# Exploring a minibinder for an IrrE N-terminal-like domain

Our target was an IrrE N-terminal-like domain-containing protein. Its site combined exposed strands with loops rich in hydrophobic side chains, and the starting design was a helical minibinder of 83 residues. Every structure and outcome here was computed rather than measured.

Target sequence: MGKYEELIIQNNHLHICDSFELPGMFKGFYDNGVILIDKNLSNAKKLEILSEELAHHEITYGNILNVNDIQNKKYELKARRLSSERIITLKGIIDAFKHGVQNLYELACFFEVTEQFILETLEHYKQKHGYSVCCDGYIIQFEPLHVFEHKN

Starting binder: QSAADFLRRRGYGDIDDQEFIREILEAAVEAVYEVRRRRAAAAGEDSEEEEELEEEEERLIVLVEHFARRAGNMEAFEEVLAN

Co-folded model of the target and the binder:
Amino acid sequence: MGKYEELIIQNNHLHICDSFELPGMFKGFYDNGVILIDKNLSNAKKLEILSEELAHHEITYGNILNVNDIQNKKYELKARRLSSERIITLKGIIDAFKHGVQNLYELACFFEVTEQFILETLEHYKQKHGYSVCCDGYIIQFEPLHVFEHKN
Amino acid sequence: QSAADFLRRRGYGDIDDQEFIREILEAAVEAVYEVRRRRAAAAGEDSEEEEELEEEEERLIVLVEHFARRAGNMEAFEEVLAN
């Protein structure tokens, strides 16, 4: 079972549908407990879009009082960053290293996302944590991406 | 309208919301009829596929109702049920 299907099951309280093509240039859409994902997307892209729509739902629920036109860009950015961290966790990066992942293509395959999504997520982590962070006895360096064991 | 609906519409604010909803409704209705054709083809041939398609049709019909209500076109939903 792939990561996209697992995420759907985890959110079975919502109506999630990827059975038809969405109009226009829309890749995803959410409306009052309904999430639509364009049928023609790859499973990697469907996972990215579903995670973004779930993040939009979560952020909006938690931030109703701050809604206005000026805030739309901030909510969009926050949703993308939350989606990135849900899919590409620090622990997951360590697990990829332990599985012998050696390049961007293999990393994208490990997480079942696009290479672009990996690059955007690593840039986000670098902005958030700086050049490195400690996690589970490892040090994750974000530029260049490298994982080493913490030797204490 | 909830803040979630407002943000969604503002994020897509250059698009006629009602026209978008009508297009979604049309696509969902077409999807129901496609699943019905596939169910008819699977009938008596593959009971597991037929059951999966029945579940898919049920999910799609819920979507047709949702968007028919949003579009103010419950006749589209009633027609799907009558067929």

The binder's second and third helices covered target Phe20, Pro23, Phe29 and Leu36. Each variant was compared with the parent sequence, the best design up to that point. Residues belong to the binder unless marked as the target's.

## 1. Positions 6, 56 and 70

Let's talk about Phe6 to Glu, Glu56 to Gln and Arg70 to Glu. Phe6 had no steady contact, Glu56 hydrogen-bonded to target Ser19, and Arg70 formed a salt bridge with target Asp31. The mutations hurt predicted binding, leaving no reliable pose. Glu70 may have repelled that aspartate.

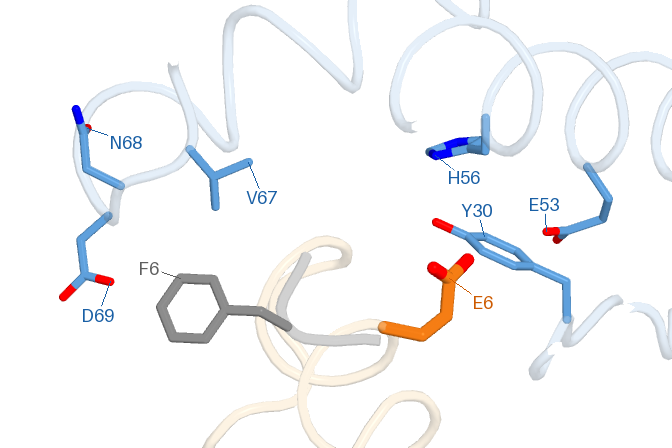
Phe6 to Glu, overlaid on the parent pose near target Tyr30, Glu53 and His56, with the old side chain gray, the new orange and the target blue. These views use one predicted model apiece and draw its polar contacts as dashes; only those that persist from model to model count as bonds in the text.

## 2. Positions 5, 28 and 31

We next saw Asp5 to Gln, Ala28 to Glu and Ala31 to Lys. Only the alanines had touched the target, at its Phe20. The set seemed inconsequential for predicted binding. In a shifted pose, both longer side chains still met that ring, perhaps through their nonpolar stems.

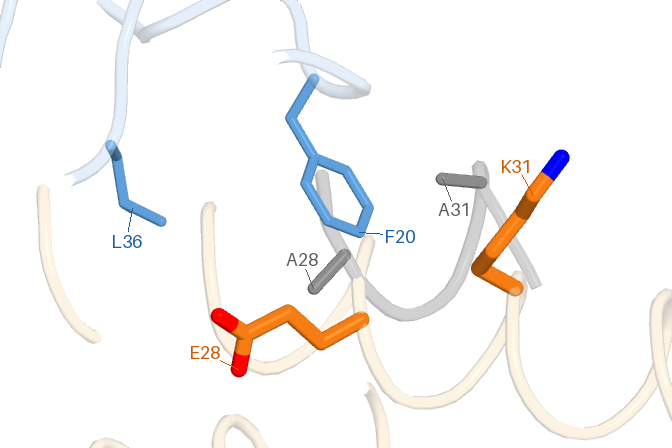
Ala28 to Glu and Ala31 to Lys, with target Phe20 and Leu36.

## 3. Positions 6 and 23

Phe6 to Glu returned with Glu23 to Ala, at a position resting on target Pro23. The computed verdict was neutral. The pose shifted, but Ala23 kept the contact and Glu6 made none, suggesting that the first variant had suffered from its other mutations.

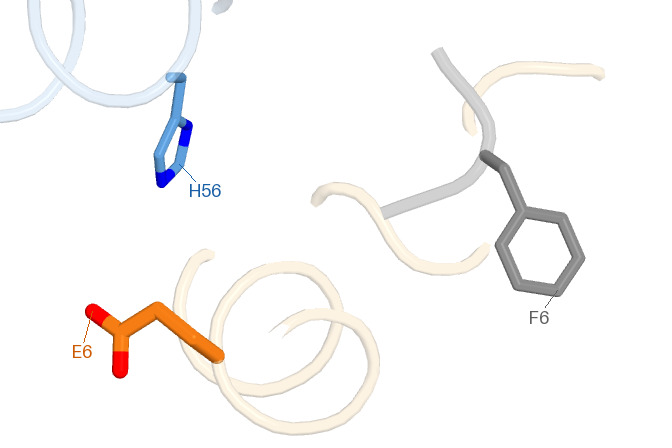
Phe6 to Glu near target His56, with the parent overlaid on the new pose.

## 4. Positions 3, 20 and 24

This variant combined Ala3 to Leu, Phe20 to Ala and Ile24 to Lys. Ala3 had no steady partner; Phe20 and Ile24 shared target Pro23 and Phe29. Carrying these, the binder was predicted to bind far worse, with no dependable pose. Removing a ring and adding a charge probably disrupted the hydrophobic center.

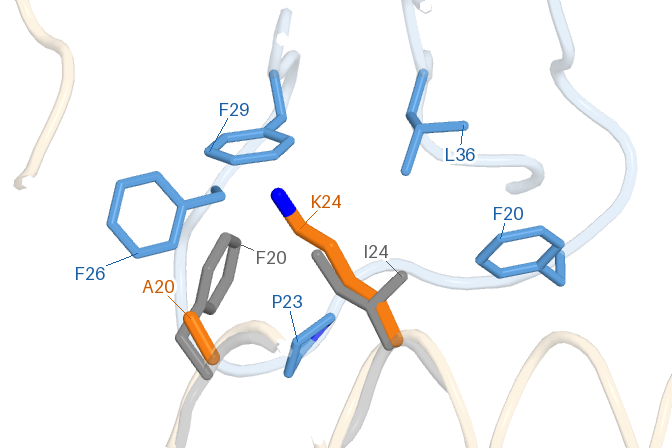
Phe20 to Ala and Ile24 to Lys, overlaid on the parent pose by target Pro23, Phe26, Phe29 and Leu36.

## 5. Positions 4 and 20

Ala4 to Leu, away from the target, accompanied Phe20 to Trp, whose original ring touched target Pro23, Phe26 and Phe29. Binding-wise, the prediction was about unchanged. Trp20 kept only target Phe26 as the pose shifted, but new contacts from Arg59 and Leu63 to target His15 may have compensated.

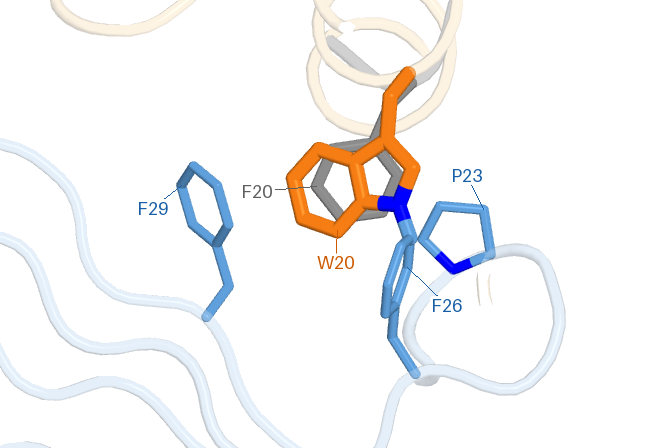
Phe20 to Trp, with target Pro23, Phe26 and Phe29.

## 6. Positions 6, 20 and 56

Let's consider Phe6 to Tyr, Phe20 to Tyr and Glu56 to Ile. These altered an unengaged ring, the central ring and the partner of target Ser19. They hurt predicted binding badly, and no pose was convincing. Burying a hydroxyl at position 20 or losing the hydrogen bond could have been responsible.

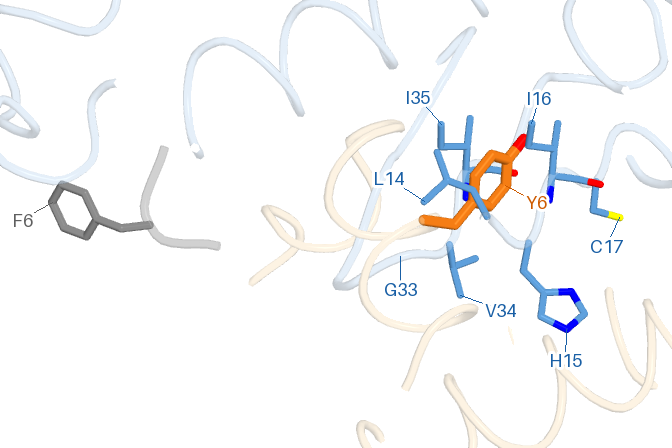
Phe6 to Tyr, overlaid on the parent pose near target His15, Cys17 and Val34.

## 7. Positions 3, 4 and 24

Ala3 to His and Ala4 to Thr, neither at a contact, joined Ile24 to Leu, which lay against target Pro23, Phe29 and Leu36. The combination appeared unfavorable to predicted binding. Leu24 kept all three partners, but the pose shifted and Tyr12 left target Phe26. The contacts did not single out a cause.

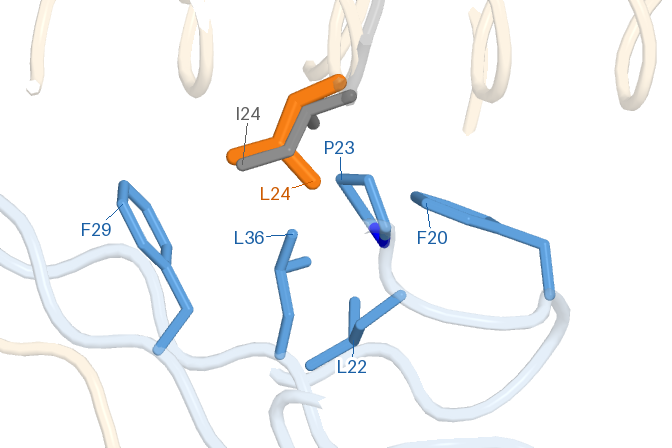
Ile24 to Leu, with target Pro23, Phe29 and Leu36.

## 8. Positions 20, 59 and 70

Then came Phe20 to Ile, Arg59 to Glu and Arg70 to Tyr. Phe20 sat in the hydrophobic patch, Arg59 had no steady contact, and Arg70 paired with target Asp31. The computed verdict was destabilizing, with no trustworthy pose. Isoleucine may have been a poor substitute for a flat ring.

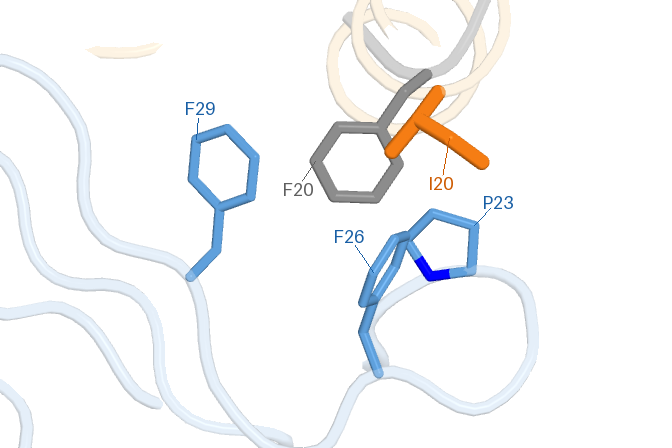
Phe20 to Ile, with target Pro23, Phe26 and Phe29.

## 9. Positions 24 and 66

Ile24 to Lys, in the hydrophobic patch, was paired with His66 to Lys. His66 had hydrogen-bonded to target Asp31 and touched target Val34. With both lysines, the binder was expected to bind far worse and had no clear pose. Both Lys24 variants had now fared badly, consistent with the cost of burying charge.

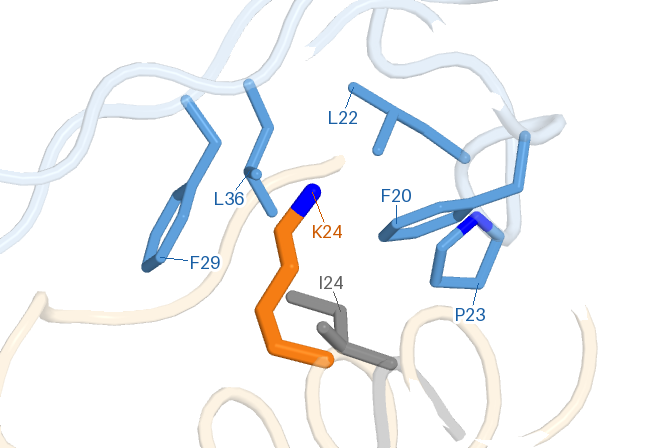
Ile24 to Lys, overlaid on the parent pose among target Phe20, Pro23, Phe29 and Leu36.

## 10. Positions 28 and 56

Ala28 to Gly and Glu56 to Thr shortened the partners of target Phe20 and Ser19, respectively. Predicted binding was impaired. The pose moved and both replacements only grazed those partners, probably for lack of reach. Glycine also tends to weaken helices.

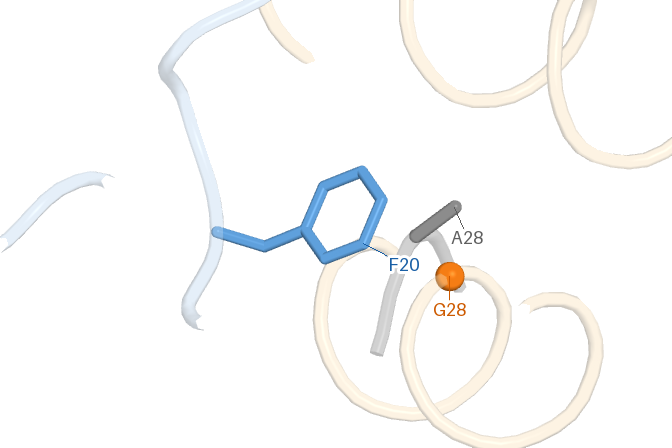
Ala28 to Gly, with target Phe20.

## 11. Positions 3, 56 and 60

Let's turn to Ala3 to Leu, Glu56 to Arg and Leu60 to Met. Ala3 was unengaged, while Glu56 met target Ser19 and Leu60 met target Phe20. The changes hurt predicted binding and left the pose uncertain. Arginine could not accept a hydrogen bond as glutamate could, which may have mattered.

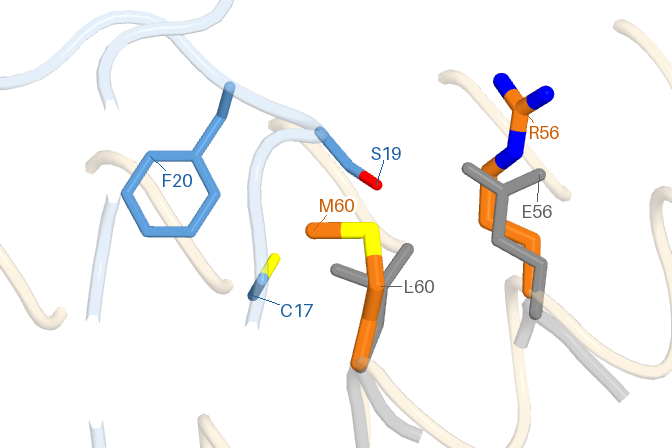
Glu56 to Arg and Leu60 to Met, with target Cys17, Ser19 and Phe20.

## 12. Positions 6 and 17

Phe6 to Tyr came with Asp17 to Ala; neither original residue had a steady contact. The pair seemed favorable to predicted binding and became the parent sequence.

Tyr6 packed against target Phe29, Tyr30 and Glu53, hydrogen-bonding to that glutamate and to the backbone of target Gly28. Gln1, Ala3 and Arg9 also reached the target, while Ala17 stayed clear. The hydroxyl plausibly anchored the first helix, although it was never tested alone and had not rescued variant 6.

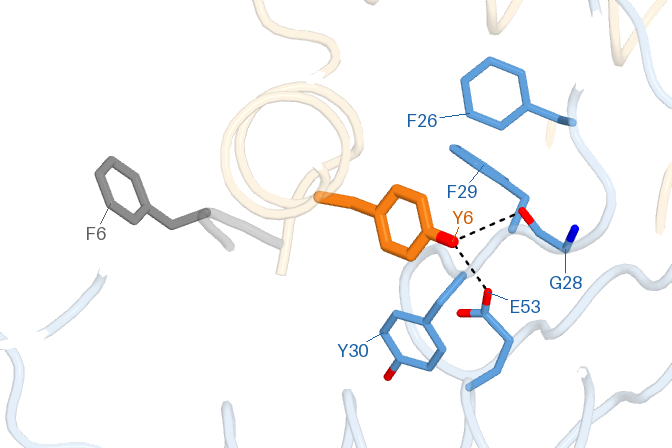
Phe6 to Tyr by target Gly28, Phe29, Tyr30 and Glu53, with the old binder overlaid on the new pose.

## 13. Positions 6, 59 and 67

Here we had Tyr6 to Val, Arg59 to Ser and Phe67 to Asn. Besides Tyr6's new contacts, Arg59 touched target His15, and Phe67 covered target Asp31, Val34 and Leu36. The computed verdict was strongly destabilizing, without a credible pose. Losing two aromatic rings probably removed too much packing.

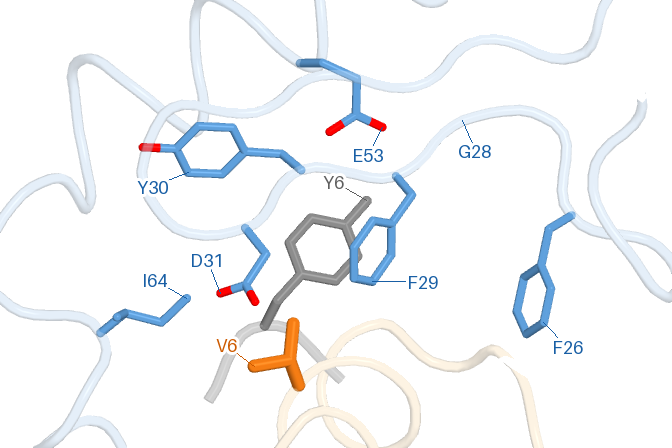
Tyr6 to Val, with target Gly28, Phe29, Tyr30 and Glu53.

## 14. Positions 20 and 56

Phe20 to Asn and Glu56 to Ala revisited the hydrophobic patch and the bond to target Ser19. Carrying them, the binder was predicted to bind far worse. Asn20 retained only target Phe26, Ala56 had no steady partner, and Tyr6 lost its bond to target Gly28. The smaller side chains apparently could not hold the pose.

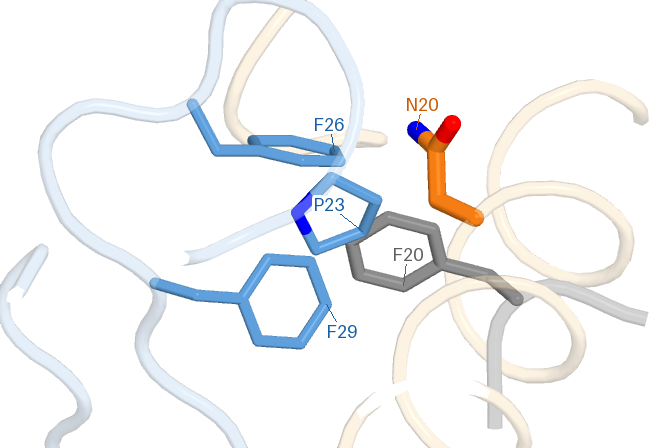
Phe20 to Asn, with target Pro23, Phe26 and Phe29.

## 15. Positions 5, 61 and 70

The mutations were Asp5 to Leu, Ile61 to Leu and Arg70 to Gln. Only Arg70 had a steady contact, its salt bridge to target Asp31. Binding-wise, the prediction improved, and all three were carried forward.

Leu5 brushed target Thr60, Leu61 stayed clear, and Gln70 lightly touched target Asp31 and Asn32. Ser2 gained a hydrogen bond to that asparagine's backbone. The salt bridge was evidently dispensable here, though no mutation could be credited individually.

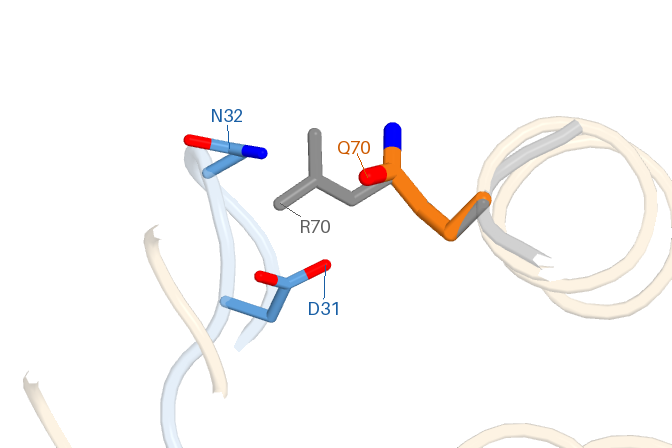
Arg70 to Gln, with target Asp31 and Asn32.

## 16. Positions 31, 56 and 59

Let's look at Ala31 to Ser, Glu56 to Ile and Arg59 to Gln. The originals touched target Phe20, Ser19 and, faintly, His15, respectively. The set hurt predicted binding. Ser31 kept its contact, Ile56 and Gln59 only skimmed target Ser19, and Val62 left target His15. Losing Glu56 was again a plausible cause.

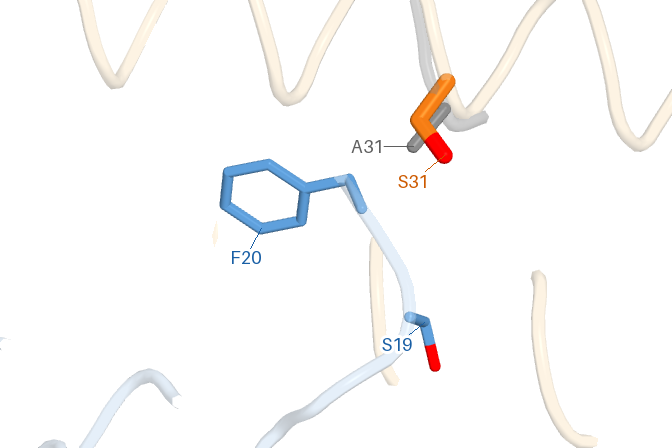
Ala31 to Ser, with target Ser19 and Phe20.

## 17. Positions 23, 59 and 63

This variant brought Glu23 to Gln, Arg59 to Gln and Leu63 to Val. Glu23 rested on target Pro23, Arg59 grazed target His15, and Leu63 spanned target His15, Cys17, Phe20, Val34 and Leu36. The trio appeared favorable to predicted binding and was kept.

Gln23 held its contact, and Val63 retained target Cys17, Phe20 and Leu36. Gln59 packed on target His15 and made a backbone hydrogen bond with it. The smaller valine may have let the helix settle closer, even though Arg38 now approached the like-charged target Lys39.

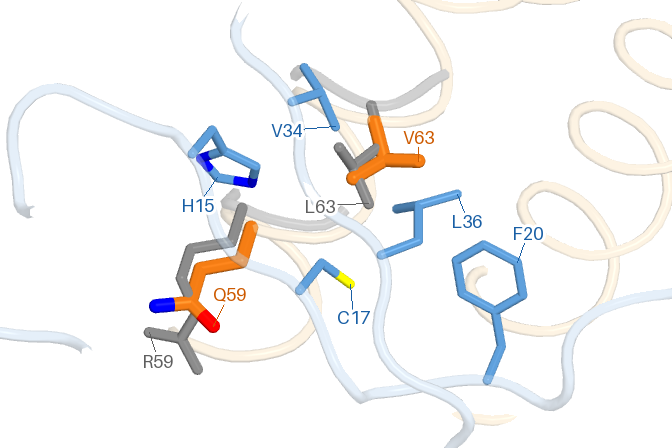
Arg59 to Gln and Leu63 to Val, with target His15, Cys17, Phe20 and Leu36.

## What the predictions favored

The best design combined variants 12, 15 and 17. It was predicted to bind far better than the start, with a confidently modelled interface.

Final binder: QSAALYLRRRGYGDIDAQEFIRQILEAAVEAVYEVRRRRAAAAGEDSEEEEELEEEEEQLLVVVEHFARQAGNMEAFEEVLAN

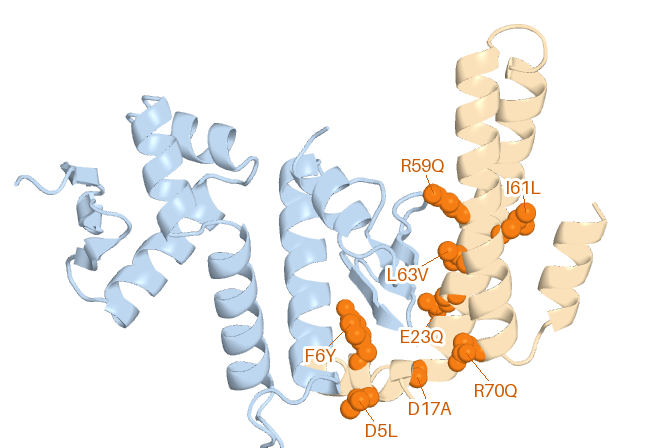
The final complex, with the target pale blue, the binder pale orange and mutated side chains as orange spheres.

The predictions favored a hydrophobic center: Phe20 and Ile24 against target Pro23 and Phe29, Val63 and Phe67 against target Leu36, and Ala27, Ala28, Ala31 and Leu60 around target Phe20. Position 20 tolerated tryptophan, and positions 28 and 31 tolerated longer side chains.

Around that center, they favored polar partners. Tyr6 bonded to target Gly28 and Glu53, Arg10 formed salt bridges with target Glu53 and Glu76, and Ser2 and His66 bonded to target Asp31. Neutral glutamines at 59 and 70 met target His15 and Asn32.

They disfavored variants with lysine at 24, a nonaromatic residue or tyrosine at 20, or any tested replacement of Glu56 beside target Ser19. Because mutations always came in groups, each of these preferences remained an inference.